# Substitutions in a nanobody against an ABM domain-containing protein

The target is an ABM domain-containing protein: MFIAMNRFKVVKGEEAAFETVWSSRKTRLDEMNGFIAFRLLKGPEKEDHTLYSSHTTWASKEDFTAWTKSDQFRESHRNAGQPRATPMYLGHPEFEGFETVLSEANPHLPRQAAE

The starting nanobody, numbered sequentially along its chain, is: QVQLVESGGGLVQAGGSLRLACIASGRTDSIVIMAWFRQAPGKEREFVAAILFIGDTTYYGESVKGRFTISRDNAKNTVYLQMNRLKPEDTAVYFCAAANWFGFGLYSPRYYYFWGQGTQVTVSS

Co-folded model of the target and the binder:
């Protein structure tokens, strides 16, 4: 399992606008083999920003890489429109990719809870 | 802090080739994508090519697809642009750009946070 994340330091007062950008995107991720889930995560508030993370779960790193080569990816980026002139976040976002090396699940819970 | 320095620009006859290089220095371990943009006098900055560091996926502008090839040498923190079958319309200042995130809009200059100073490419007819 591969987890891809972007970290954003969203400027105080821009939280709702930032969330709207993500909720309005057409990504076509649901067409991709090995795509499991997308989540936009709201983290702790700090003095000058609120931490957010875009969080995408894939069955494998190879599935994530195949997505970057796909027509769905190219079309989504071509059609994404121009980013705002004034960004909603401090500095620049940071990407982090993680391969799962240990996985434990509660055997007493339905597997559908991960949906 | 990332610094980008372009090299390899110059004067070439139409039909010829050039190879541009962009060397990254500083905190380069966070870079996830590097790109080339170009700007002709009086025109807006145009996307040329990009390379994603995970999986080495490449992206090309429609006007250069099939003629230009982007590649990288991770050991030297260097990205190359091989430009073949050059046309007078390819005359521009070519800029190297980089970003530390992976999202939507990689064809836009506003996606990229770090920029080089540019190198002039002139294609004579």
């Amino acid at each position: 399992m591969f987890i891809a994340m972007n970290r954003f330091k969203v400027v105080k007062g821009e939280e709702a606008a930032f969330e709207t950008v993500w909720s309005s995107r057409k990504t076509r991720l649901d067409e991709m083999n090995g795509f499991i889930a997308f989540r936009l995560l709201k983290g702790p508030e700090k003095e000058d920003h609120t931490l957010y993370s875009s969080h995408t779960t894939w069955a494998s790193k190879e599935d994530f890489t195949a997505w970057t080569k796909s027509d769905q990816f190219r079309e989504s980026h071509r059609n994404a429109g121009q980013p705002r002139a004034t960004p909603m976040y401090l500095g620049h976002p940071e990407f982090e990719g993680f391969e799962t090396v240990l996985s434990e699940a509660n055997p007493h819970l339905p597997r559908q809870a991960a949906e | 802090q990332v610094q980008l320095v372009e090299s390899g620009g110059g004067l070439v006859q139409a039909g010829g080739s050039l190879r541009l290089a962009c060397i990254a220095s500083g905190r380069t371990d966070s870079i996830v994508i590097m790109a080339w943009f170009r700007q002709a006098p009086g025109k807006e900055r145009e996307f040329v090519a990009a390379i994603l560091f995970i999986g080495d996926t490449t992206y090309y502008g429609e006007s250069v697809k099939g003629r230009f090839t982007i590649s990288r040498d991770n050991a030297k923190n260097t990205v190359y642009l091989q430009m073949n079958r050059l046309k007078p319309e390819d005359t521009a200042v070519y800029f190297c750009a980089a970003a530390n995130w992976f999202g939507f809009g990689l064809y836009s200059p506003r996606y990229y946070y770090f920029w080089g100073q540019g190198t002039q490419v002139t294609v004579s007819s």

All structures and outcomes here are computed predictions, and none has been tested experimentally.

1. The first variant carries Asn100Thr in the nanobody's CDR3. Asn100 packs against and hydrogen-bonds to target His92, and pairs backbone to backbone with target Phe95. The substitution is predicted to stabilize the complex, making this the best design so far. Threonine keeps those contacts and adds a hydrogen bond to the backbone of target Pro93, the likely source of the gain.

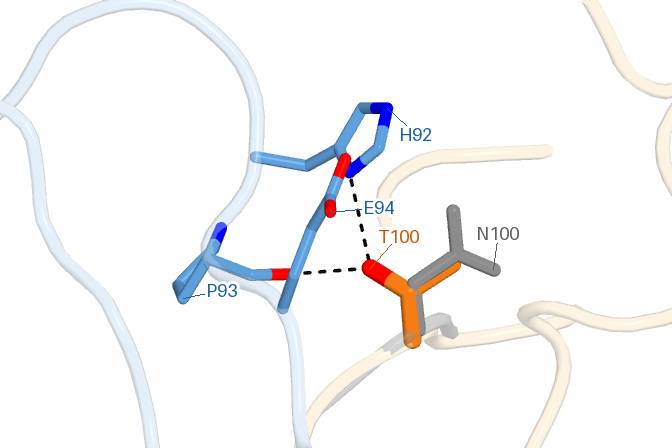
Asn100Thr beside target His92, Pro93 and Glu94, with the old side chain gray, the new one orange and target residues blue. The close-ups each come from a single predicted structure, whose polar contacts are dashed; the text counts only contacts that most of the models share.

2. This variant combines Phe102Glu and Tyr107Arg in CDR3. Phe102 lies among target Phe64, Trp67, Thr68, Phe73 and Phe95, while Tyr107 rests on target His77 and Arg78. Relative to the best design so far, the pair is predicted to destabilize the complex greatly and is dropped. No reliable binding geometry emerges. A carboxylate among aromatic rings and a positive charge near Arg78 could both be costly, but their effects cannot be separated.

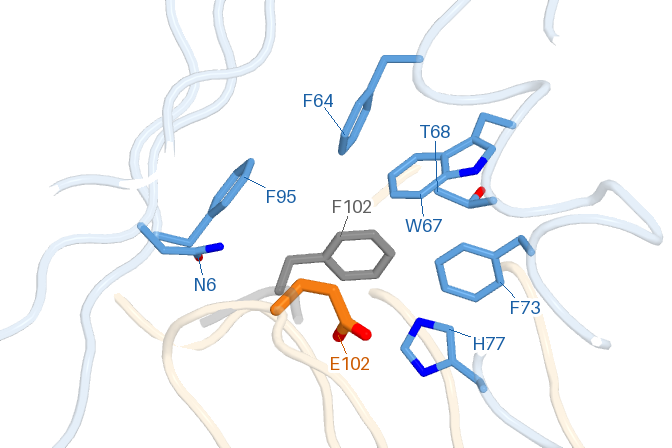
Phe102Glu laid onto the earlier design's pose, with target Asn6, Phe64, Trp67, Thr68, Phe73, His77 and Phe95.

3. Leu106Met changes a CDR3 residue that touches target Phe73 and His77 and bonds to that histidine through its backbone. Predicted stability is about the same, so leucine stays. Methionine covers the same two rings without the hydrogen bond, and binder Leu52 now reaches Phe73. One flexible hydrophobic side chain apparently stands in for another.

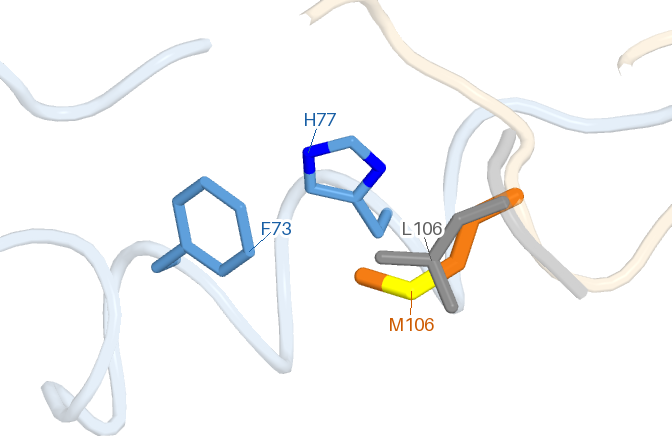
Leu106Met with target Phe73 and His77.

4. Phe104Tyr adds a hydroxyl to a CDR3 ring that currently contacts target Val21 and Ala80. The complex is predicted to be about as stable as before, and phenylalanine remains. Tyrosine lies against target Arg25, Thr27, Trp67, Ser76 and His77. Phenylalanine occupies that same patch in the starting design, suggesting that the ring has more than one comparable resting place.

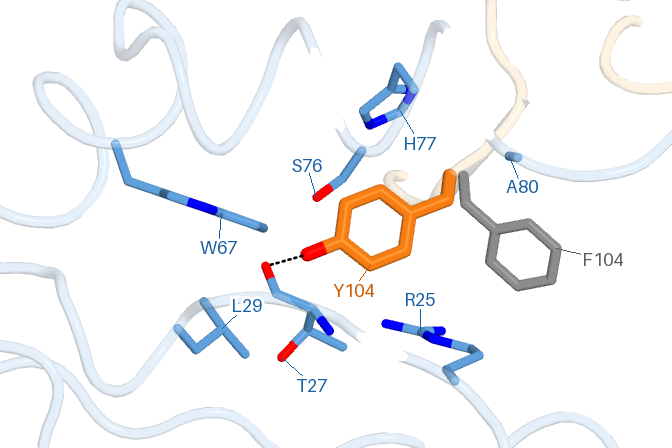
Phe104Tyr with target Arg25, Thr27, Leu29, Trp67, Ser76, His77 and Ala80.

5. In CDR1, Arg27Lys replaces a residue that only grazes target Glu94. The substitution is predicted to be neutral and is not kept. Lysine makes no consistent contact with the target, and there was probably little to lose at this peripheral position.

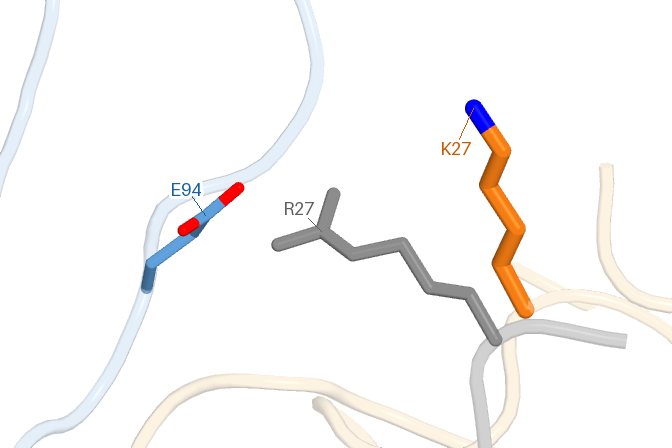
Arg27Lys with target Glu94.

6. Thr58Asp alters a CDR2 residue whose backbone hydrogen-bonds to target Arg74. Predicted stability hardly moves, and threonine is retained. Aspartate preserves the bond, as expected of a main-chain interaction, and forms no salt bridge. Elsewhere, binder Phe104 picks up a contact with target Trp67.

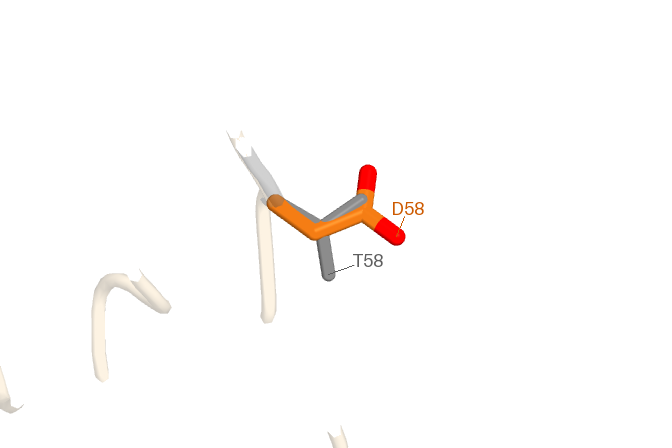
Thr58Asp, with no target residue near enough to be drawn.

7. Thr57Val exchanges a hydroxyl for a methyl group in CDR2, where Thr57 hydrogen-bonds to target Thr68 and leans on Lys69. This is predicted to destabilize the complex, so it is discarded. Valine still touches Lys69 but cannot bond to Thr68, which probably explains the loss. Other packing shifts too: binder Ile54 leaves target Phe95, and target Phe73 contacts binder Leu52 instead of Leu106.

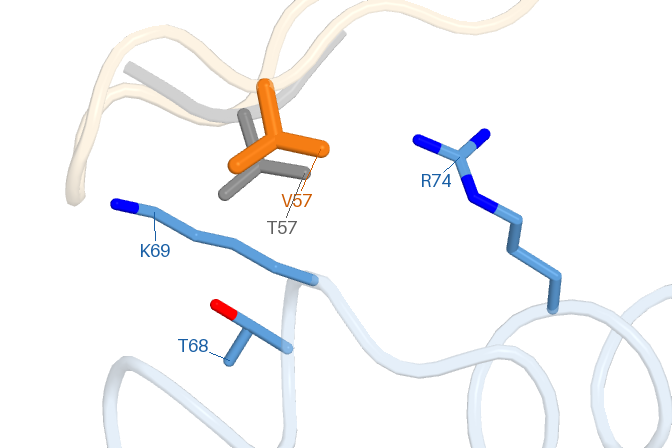
Thr57Val with target Thr68, Lys69 and Arg74.

8. Gly55Gln adds a side chain where CDR2 just brushes target Thr65 and Lys69. The variant is predicted to destabilize the complex, and glycine stays. Glutamine packs against both residues and hydrogen-bonds to Lys69, but binder Thr57 loses its bond to target Thr68, and the packing shifts of variant 7 recur. The new local contacts seem to come at the expense of the surrounding fit.

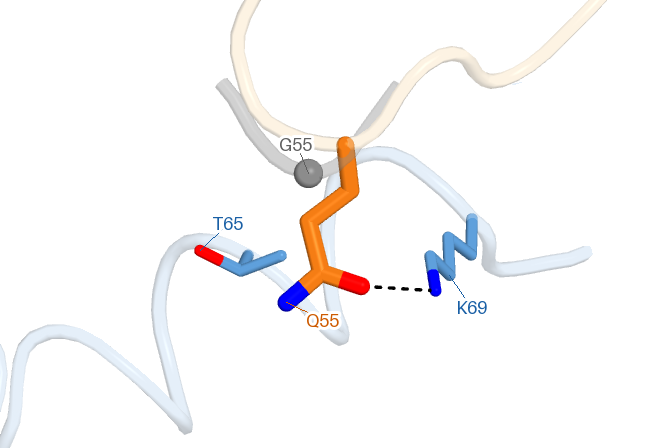
Gly55Gln with target Thr65 and Lys69.

9. Gly103Thr enlarges a CDR3 residue whose backbone bonds to target His77. No clear change in stability is predicted, so glycine is kept. Threonine retains that bond, adds one to target Asn6 and touches Trp22. However, binder Phe102 loses its own backbone bond to Asn6, among other rearrangements, so gains and losses may cancel.

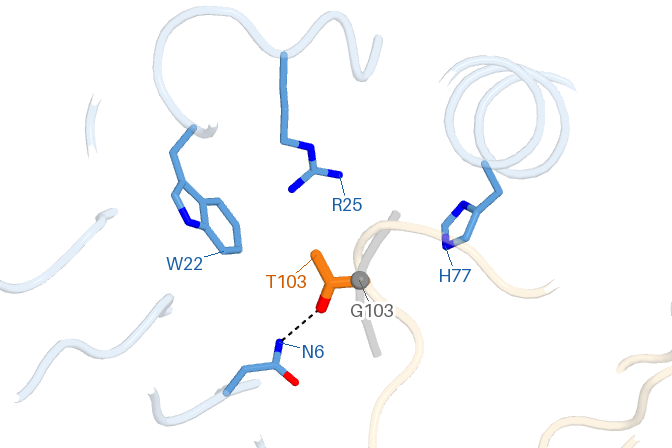
Gly103Thr with target Asn6, Trp22, Arg25 and His77.

10. Thr100Val removes the hydroxyl that bonds to target His92 and the Pro93 backbone. It is predicted to destabilize the complex strongly and is rejected. Valine maintains the packing on His92 and the backbone pairing with target Phe95, but both side-chain hydrogen bonds disappear. Because valine and threonine are nearly the same shape, the comparison points to those bonds as the cause.

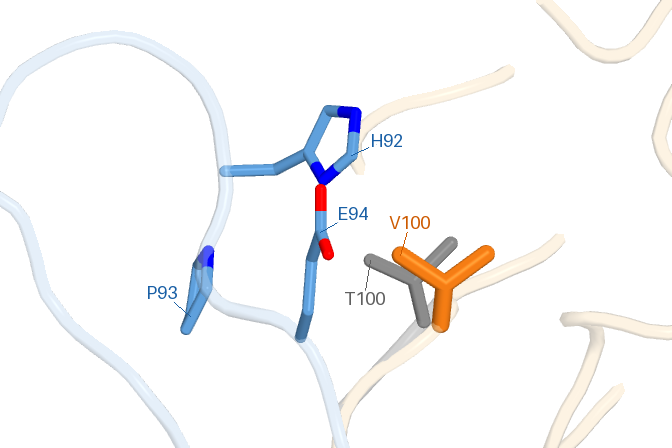
Thr100Val with target His92, Pro93 and Glu94.

11. Thr100Ile puts a larger side chain in place of the same threonine, with its bonds to target His92, Pro93 and Phe95. A large destabilization is predicted, and Thr100 remains. Isoleucine keeps the backbone pairing and touches target His92 and Glu94, while binder Trp101 and Tyr113 lose contact with target Asn6 and Gly91, respectively. Added nonpolar surface apparently cannot replace the side-chain hydrogen bonds.

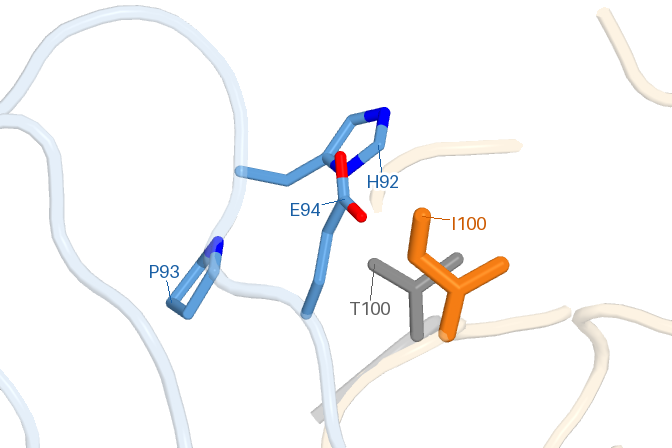
Thr100Ile with target His92, Pro93 and Glu94.

12. Thr58Ala trims the CDR2 residue whose backbone bonds to target Arg74. The prediction is essentially unchanged, and the substitution is not adopted. Alanine makes only marginal contact with Arg74. Together with the aspartate variant, this suggests that position 58 contributes little.

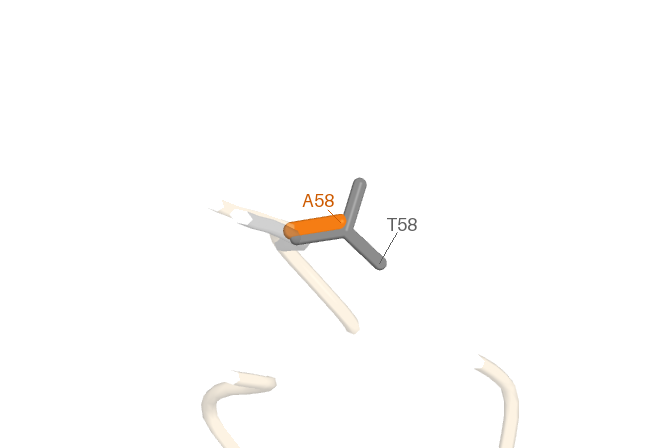
Thr58Ala, with no target residue near enough to be drawn.

13. Phe102Ala removes the ring that sits among target Phe64, Trp67, Thr68, Phe73 and Phe95. This substitution is predicted to destabilize the complex and is set aside. Alanine keeps the position's backbone bond to target Asn6 but packs only against Phe95, probably leaving the hydrophobic pocket underfilled.

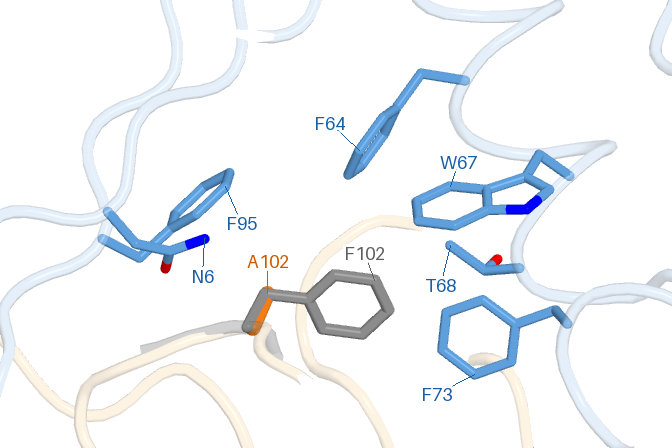
Phe102Ala with target Asn6, Phe64, Trp67, Thr68, Phe73 and Phe95.

14. Phe102Ile replaces the ring in that same aromatic pocket with a branched aliphatic side chain. It is predicted to stabilize the complex and joins Thr100 in the best design so far. Isoleucine holds the Asn6 bond and contacts target Phe64, Phe73 and Phe95, giving up Trp67 and Thr68. Binder Thr57 and the Gly55 backbone gain hydrogen bonds to target Lys69. Isoleucine may fill enough of the pocket while giving CDR2 room to settle.

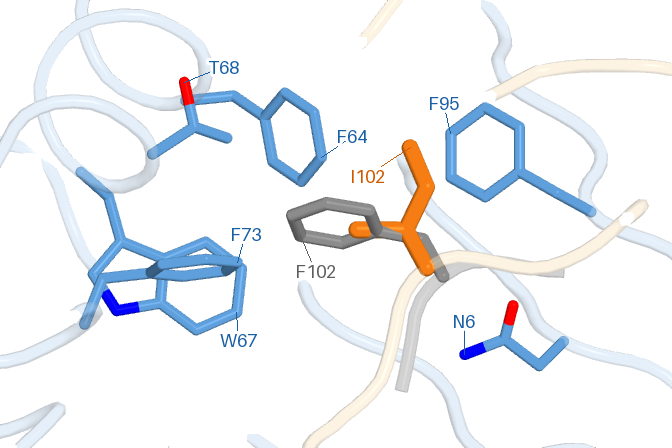
Phe102Ile with target Asn6, Phe64, Trp67, Thr68, Phe73 and Phe95.

15. Thr57Ser in CDR2 comes with Ser108His in CDR3. Thr57 now bonds to target Thr68 and Lys69, and Ser108 touches target Pro83. Together the substitutions are predicted to stabilize the complex, and both are carried forward. Ser57 bonds to and packs against Thr68 but releases Lys69. His108 lies along target Gln82 and Pro83 and bonds to the Ala80 backbone, while binder Ile54 gains contact with target Thr65. The benefit could come from histidine's longer reach, serine's smaller size or both.

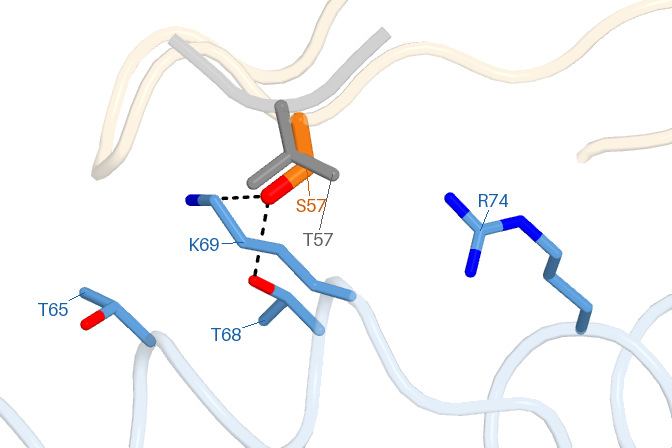
Thr57Ser with target Thr65, Thr68, Lys69 and Arg74.

16. This variant pairs Thr100Ser with Leu106Ser. Thr100 packs against target His92 besides making its hydrogen bonds, and Leu106 covers target Phe73 and His77. The combination is predicted to destabilize the complex, so neither is kept. Ser100 preserves the hydrogen bonds and Ser106 adds one to His77, but both lose their packing. Binder Tyr107 and Tyr113 also part from target Arg78 and Gly91, respectively. Lost packing is a plausible cause, though it cannot be assigned to either site alone.

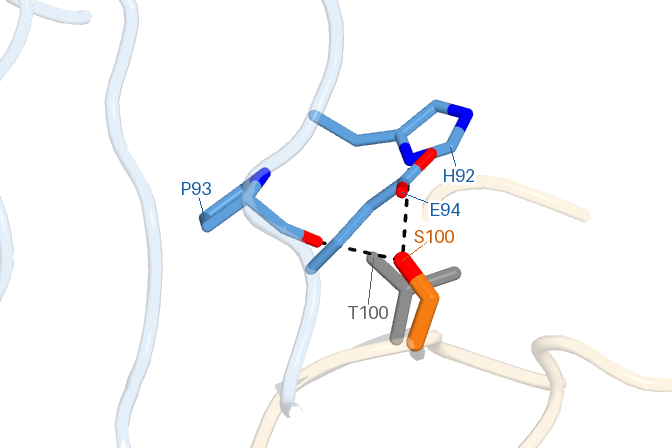
Thr100Ser with target His92, Pro93 and Glu94.

17. Trp101Val and His108Leu are made together in CDR3. Trp101 contacts target Asn6, Phe8 and Pro93, and His108 engages target Ala80, Gln82 and Pro83. The pair is predicted to destabilize the complex and is dropped. Valine no longer reaches Phe8, and leucine loses the Ala80 hydrogen bond and only skims the target loop. Either loss could account for the result.

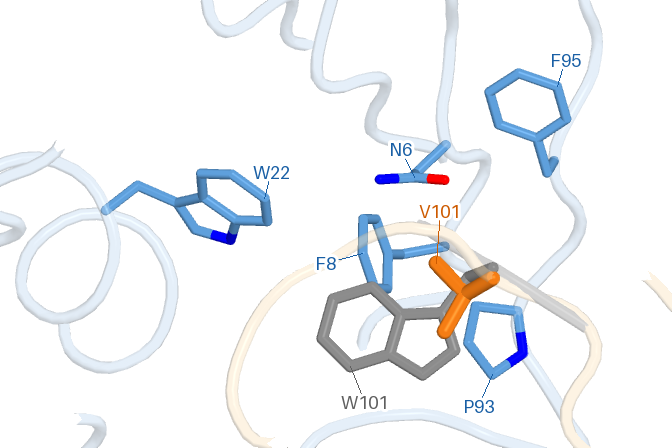
Trp101Val with target Asn6, Phe8, Trp22, Pro93 and Phe95.

The best design overall is variant 15, which carries Thr57Ser, Asn100Thr, Phe102Ile and Ser108His. Its interface is modelled with confidence, and its complex is predicted to be far more stable than the starting one.

Its sequence is: QVQLVESGGGLVQAGGSLRLACIASGRTDSIVIMAWFRQAPGKEREFVAAILFIGDSTYYGESVKGRFTISRDNAKNTVYLQMNRLKPEDTAVYFCAAATWIGFGLYHPRYYYFWGQGTQVTVSS

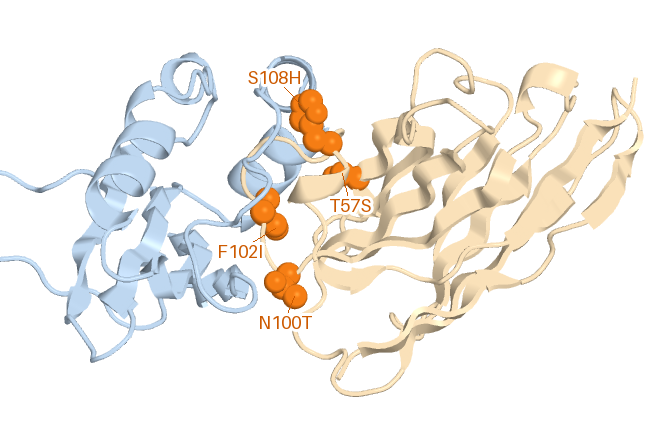
The whole final complex, with the target pale blue, the binder pale orange and the side chains that differ from the start as orange spheres.

The predictions favor a binder that engages this target mainly through CDR3. Position 100 does best with threonine, which packs against target His92 and hydrogen-bonds to it and to the Pro93 backbone. Position 102 wants a sizeable hydrophobic side chain among target Phe64, Phe73 and Phe95, with isoleucine ahead of phenylalanine. Paired substitutions give less certain support for Trp101 against target Phe8, a hydrophobic residue at 106 against target Phe73 and His77, and His108 along the target loop from Ala80 to Pro83.

In CDR2, the predictions favor glycine at 55 and a small hydroxyl-bearing residue at 57 that bonds to target Thr68. Binder positions 27, 58, 103 and 104 tolerate the substitutions tried, without benefit. The changes to avoid are nonpolar replacements at 100 or 57, added bulk at 55, alanine at 102, and the combination of new charges at 102 and 107.